A minibinder against a sensory rhodopsin transducer

The starting design is a 93-residue minibinder that lays its third strand alongside a strand of the target, a sensory rhodopsin transducer from Bacillota, while the preceding loop spreads over the neighbouring surface. All structures and effects described here come from computational prediction, and none is measured.

Target sequence: MYTYSIPDAYWHSKSNGCFPSHESVCVLNAGRKPAHLSMTLYFEDREKLEGFNSVVEPERTAHIRMDRQKNNAGQTVPMDTPYAIVIKSDVPLKVQYTRMDTSQSEMAIMTAMVKAE

Starting binder: GITIDARSTRDAIRQLRRAIRELRRELGEEGGPTRVTIRRESSDRRVVRALRRVFPRAGNFAFDGQPYTFTFISPSPRHAIRRAREIVRLAEQ

Predicted starting complex, target first:
């Protein structure tokens, strides 16, 4: 089991212009077996959300838009709420987190690679 | 676009000041969208703090010493200069 932690995630409700603010978790499965991922969201003041599951086929990439996710209980990522993401995978991955913030006149983009724990 | 690949806070500030001078040379011309990219191989607490203040929704760069890339795209060189000056001012505090 491989673990990837993103301790600072945030989905803005405000967007200026035609590009909405959003976050993406980009994963690369360069291996020969399917990757079974689960994401758990942790918050400052509310219960964690579990059961955000997906599969990335071997030799494929996935662009996981956090603003489009629903878990097994139909829950979504809350907007305007600081949270953290913990990703667990049964195979090793390359993981990248990107945040696009268009809540002001500039388009601000932050990208970081996420190391396995 | 302008890319700042800094190894320290002092180096980041120095490169941002250079970028401001380069962008000022363009003020007498019609400039379009201006991209500024900041790359860090290690943490740069002052510049990160300044970036969060200038772009408060960019969040906390809490990736524990990991490399990051931060890019902003301003509507013009004039807007980019304003933002870069603000980042420098806050990072020097």
């Amino acid at each position: 089991m491989y673990t990837y932690s993103i301790p600072d995630a945030y989905w803005h409700s405000k967007s200026n212009g035609c590009f909405p603010s959003h976050e993406s978790v980009c994963v690369l499965n360069a291996g020969r077996k399917p990757a079974h991922l689960s994401m758990t969201l942790y918050f400052e003041d509310r219960e964690k959300l579990e059961g955000f599951n997906s599969v990335v086929e071997p030799e494929r990439t996935a662009h996981i838009r956090m603003d489009r996710q629903k878990n097994n209980a139909g829950q979504t990522v809350p907007m305007d709420t600081p949270y953290a993401i913990v990703i667990k995978s049964d195979v090793p991955l390359k993981v990248q987190y990107t945040r696009m913030d268009t809540s002001q006149s500039e388009m601000a983009i932050m990208t970081a690679m996420v190391k396995a724990e | 676009g302008i890319t700042i690949d800094a190894r320290s806070t002092r180096d980041a500030i120095r490169q941002l000041r250079r970028a401001i001078r380069e962008l000022r040379r363009e003020l007498g011309e019609e400039g379009g969208p201006t991209r500024v990219t900041i790359r860090r191989e290690s943490s740069d607490r002052r510049v990160v703090r300044a970036l969060r203040r200038v772009f408060p929704r960019a969040g906390n760069f809490a990736f524990d010493g990991q490399p990051y890339t931060f890019t902003f795209i301003s509507p013009s060189p004039r807007h980019a200069i304003r933002r870069a000056r603000e980042i420098v001012r806050l990072a020097e505090q």

Binder T69, T71 and I73 pair through backbone hydrogen bonds with target T111, I109 and M107. Binder F61, F63 and F70 gather around target M110, while binder F55, S74 and R83 meet target E106, the arginine forming a salt bridge. Each step mutates the parent, the best design so far.

I73→R, in the binder's pairing strand, gives a predicted loss. Arginine keeps the backbone bond to target M107 but gives up isoleucine's packing against it, and binder F55 loses contact with target Q104. A charged side chain probably suits the nonpolar methionine less well.

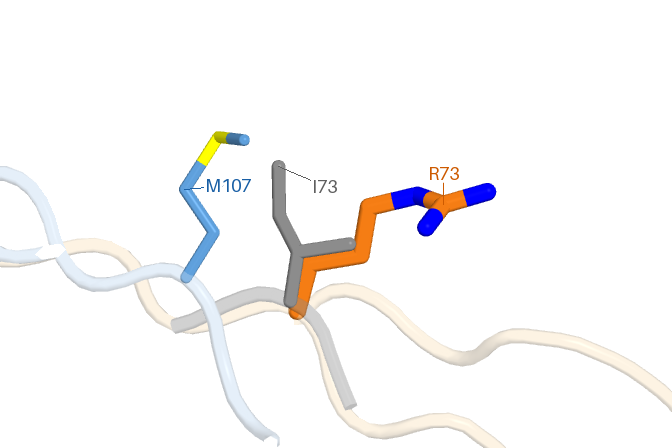
I73→R beside target M107, with the old side chain gray, the new one orange and target residues blue. The close-ups each come from a single predicted structure, whose polar contacts are dashed; the description keeps to bonds found in a majority of the models.

R57→H + G59→P + I73→M is predicted to bind worse. These loop and strand mutations leave the binder without a reliable placement, so contacts cannot show which is responsible.

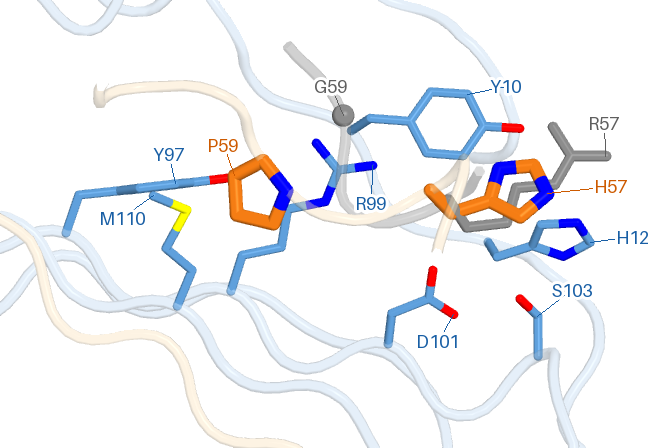
R57→H and G59→P near target Y10, H12, R99 and M110.

For G65→D + I73→M, the predicted effect is negative. The new loop aspartate only grazes target K115. Methionine, though nonpolar, also loses the packing on target M107, suggesting that shape matters at binder position 73.

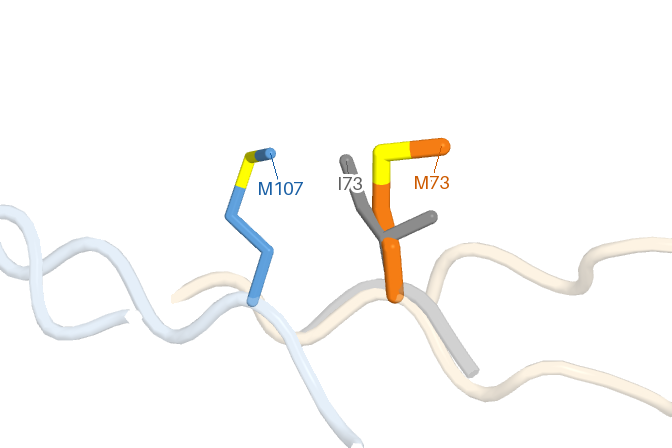
I73→M beside target M107.

R57→H + N60→S + H79→N brings a predicted gain and becomes the parent. In the loop, histidine rests against target Y10 and H12, where arginine met only H12, and adds a backbone hydrogen bond to target R99. Serine keeps asparagine's contact with target D8, bonds to its backbone and reaches target Y97. In the third helix, binder N79 hydrogen-bonds to target E106, which histidine scarcely reached. Binder R52 also gains a salt bridge to target D8. The richer polar network plausibly helps, although no single mutation can take the credit.

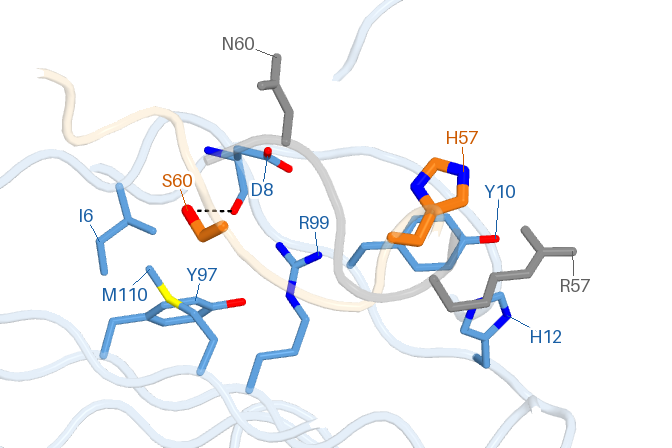
R57→H and N60→S among target D8, Y10, H12, Y97 and R99.

F55→L is predicted to be severely damaging. The parent's loop phenylalanine lies against target E106, whereas the leucine variant has no dependable bound arrangement. The broad ring may provide support that a smaller aliphatic group cannot.

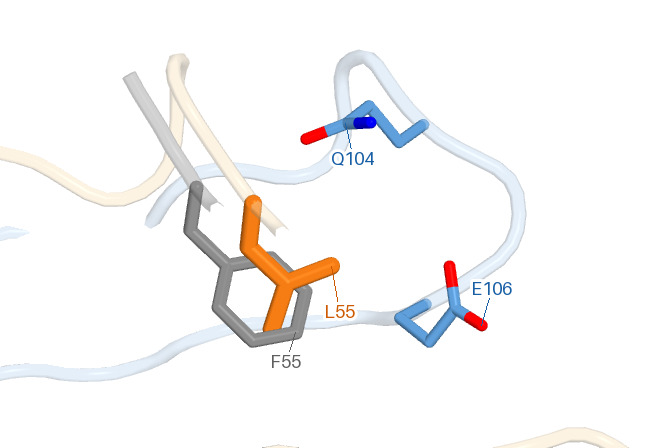
F55→L near target Q104 and E106.

S60→N + I73→M is expected to reduce affinity. Asparagine still touches target D8 but loses serine's bond to its backbone and the contact with target Y97. Methionine again fails to pack against target M107, and the salt bridge from binder R52 disappears. Either mutation could contribute.

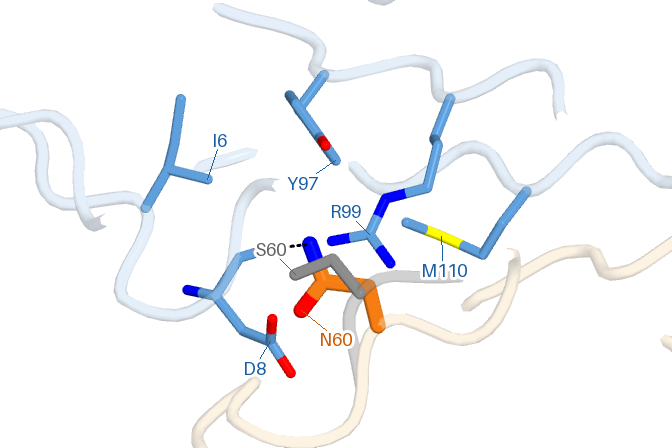
S60→N near target D8, Y97 and R99.

With S60→Y + I73→F, the design is predicted to bind worse. Phenylalanine touches target I109 as well as M107, and tyrosine reaches target P82 and makes a backbone bond to target R99. However, the serine hydrogen bond and binder R52's salt bridge, both to target D8, are lost. Added bulk apparently does not repay these polar contacts.

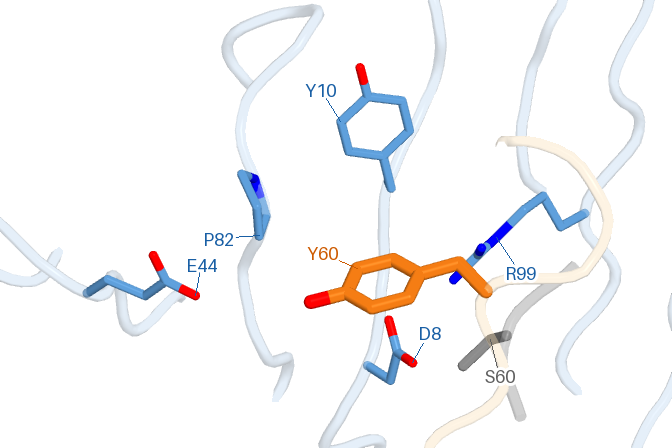
S60→Y near target D8, P82 and R99, with the old binder laid onto the new pose.

Y68→Q + T71→I, both in the pairing strand, yields a predicted loss. Isoleucine preserves the backbone bond to target I109, but glutamine abandons tyrosine's packing on target M110, and binder R52 and S60 let go of target D8. Removing the ring from the methionine is a plausible cause, though it is not tested alone.

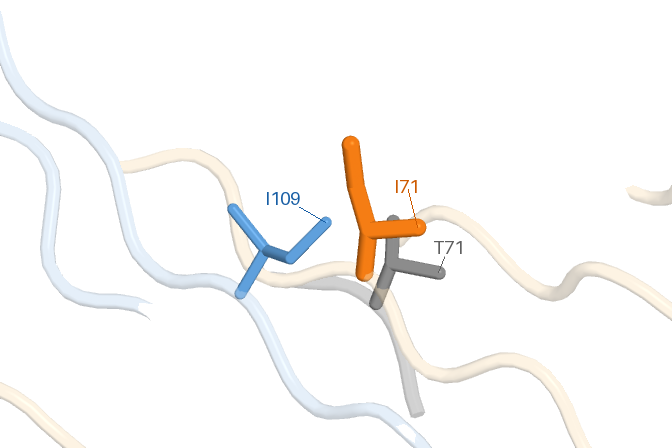
T71→I beside target I109.

P67→Q, just before that strand, has a strongly negative predicted effect. Both residues merely brush the target around A112, and binder A62 loses its contact with target P7. The contacts do not explain so large a change; proline's rigidity may set the path from loop to strand.

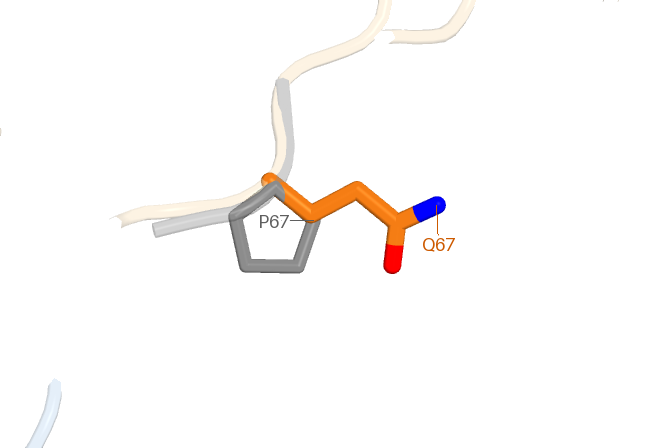
P67→Q, with no target residue close enough to draw.

G59→P is predicted to be advantageous and is carried forward. The backbone bond to target R99 persists, and binder V54 and F61 gain backbone bonds to target Q104 and D8, respectively. Some loop packing is lost, including binder F61 on target M110, and binder R52 approaches the like-charged target R99. Proline may outweigh these costs by fixing a useful loop shape. Its earlier appearance in a losing combination shows how context can hide a favorable mutation.

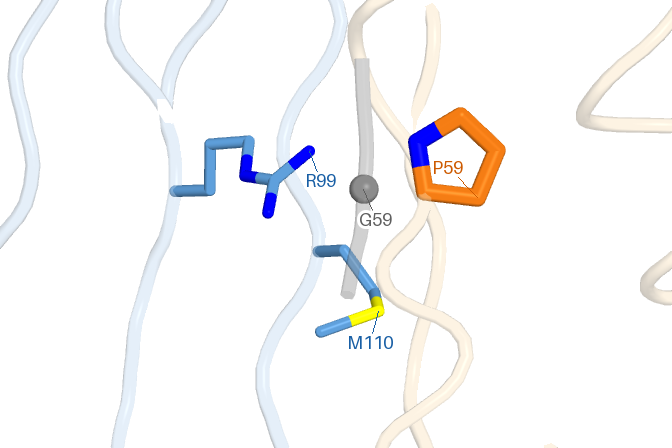
G59→P near target R99 and M110.

S60→N + F63→I + N79→R is expected to lower affinity. Arginine replaces a hydrogen bond to target E106 with a salt bridge, and asparagine stays on target D8. Isoleucine, however, makes no lasting contact where phenylalanine met target A112, and binder P59 and F61 lose their backbone bonds to the target. The loop's losses may exceed what the helix gains.

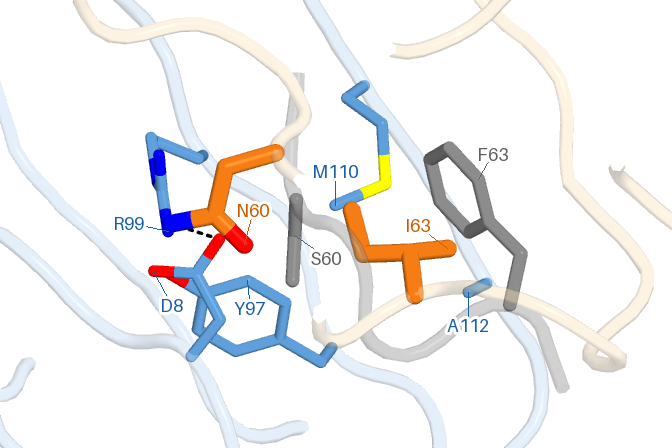
F63→I and S60→N near target D8, Y97, M110 and A112.

F61→L + G65→D is predicted to bind better, and both loop mutations join the parent. Leucine keeps the backbone bond to target D8, while aspartate, like glycine, has no stable partner. Elsewhere, binder A58 settles on target D101 and binder S74 bonds to target E106, although binder I73 loses its packing on target M107. Any benefit seems indirect and cannot be assigned to either mutation.

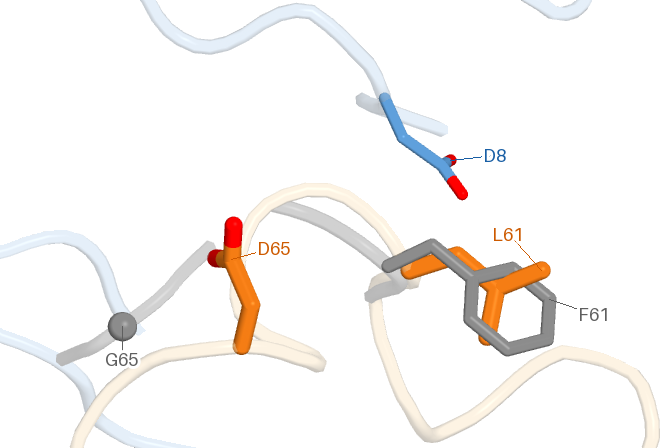
F61→L and G65→D, shown with target D8.

A58→V + I73→M produces a large predicted loss. Methionine retains the strand pairing. Valine lies against target M110 instead of D101, and binder P59, L61 and S74 lose hydrogen bonds to target R99, D8 and E106. A branched side chain may displace the loop, though methionine could share the blame.

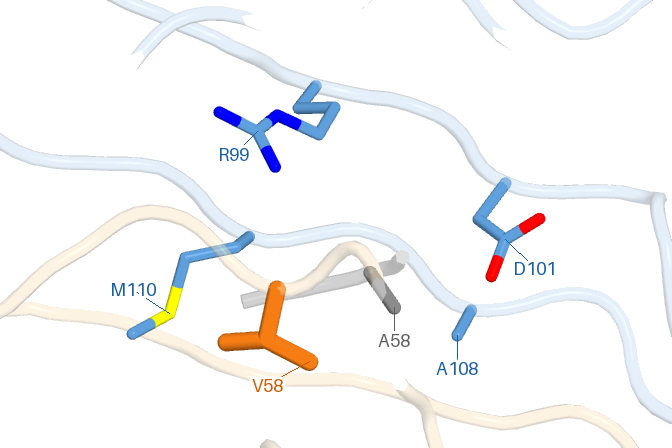
A58→V among target R99, D101, A108 and M110.

T69→V is predicted to be tolerated, with essentially no change, and the parent keeps threonine. The backbone bond to target T111 survives, suggesting that the hydroxyl is dispensable when a similarly shaped residue holds the strand.

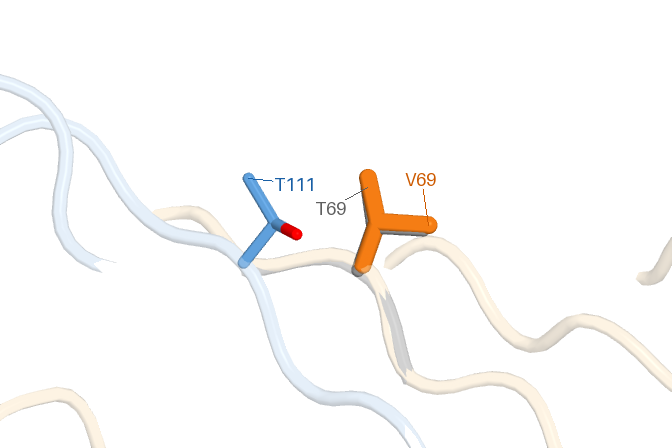
T69→V beside target T111.

F55→A is expected to reduce affinity sharply. Alanine removes the ring that lay against target E106, and no trustworthy placement emerges. Together with the leucine result, this points to a need for a large, probably aromatic side chain.

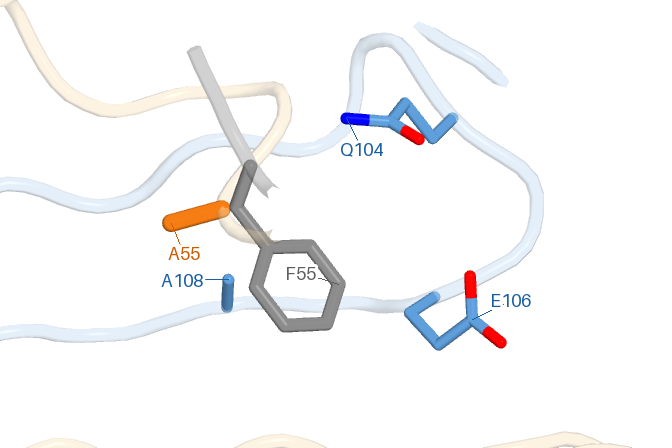
F55→A near target Q104, E106 and A108, with the variant laid onto the parent's pose.

Y68→A + I73→M is predicted to be highly damaging. The tyrosine that covered target M110 is gone, and the binder cannot be placed with confidence. This agrees with the glutamine variant, although both replacements of binder Y68 come with another mutation.

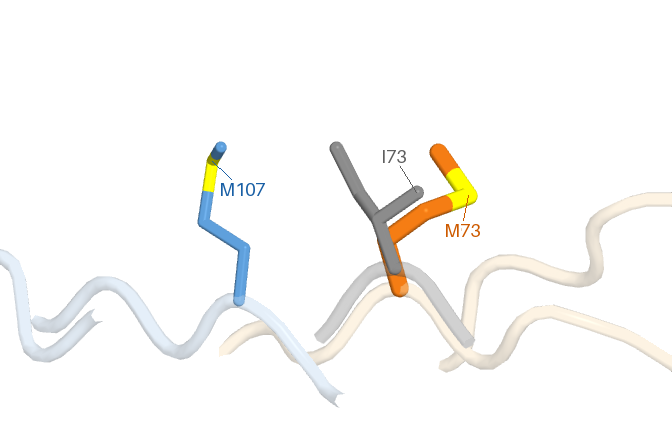
I73→M shown with target M107.

The best design overall carries R57→H + G59→P + N60→S + F61→L + G65→D + H79→N. It is predicted to bind far better than the start, with a confidently modelled interface.

Final binder: GITIDARSTRDAIRQLRRAIRELRRELGEEGGPTRVTIRRESSDRRVVRALRRVFPHAPSLAFDDQPYTFTFISPSPRNAIRRAREIVRLAEQ

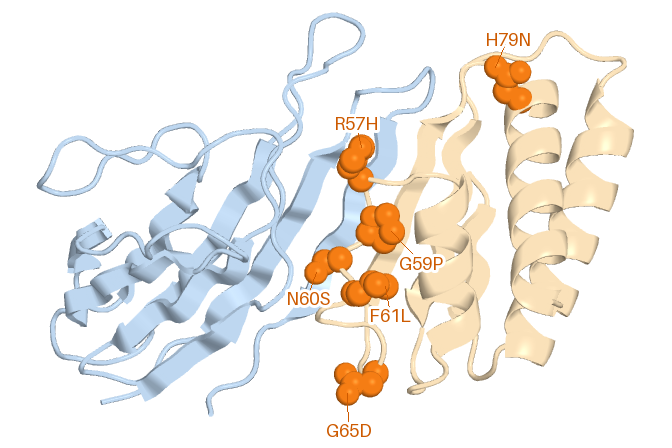
The final complex, with the target pale blue, the binder pale orange and side chains that differ from the start as orange spheres.

For this target, the predictions favor a binder strand whose positions 69, 71 and 73 pair with target T111, I109 and M107, with threonine or valine at 69 and isoleucine at 73. Aromatic side chains surround it: binder F55 on target E106, binder Y68 and F70 on target M110, and binder F63 among target I6, Y97, A112 and V114. Of these, only F55 is tested alone. Binder S74 and R83 supply a hydroxyl and a positive charge to target E106.

In the binder loop, the predictions favor histidine at 57 against target Y10 and H12, small residues at 58 and 60 facing target D101 and D8, and prolines at 59 and 67. They disfavor shrinking F55, replacing P67 with glutamine and placing arginine at 73. Less certainly, because the mutations come in combination, they also disfavor methionine at 73, added bulk at 58 or 60, and losing the rings at 63 or 68.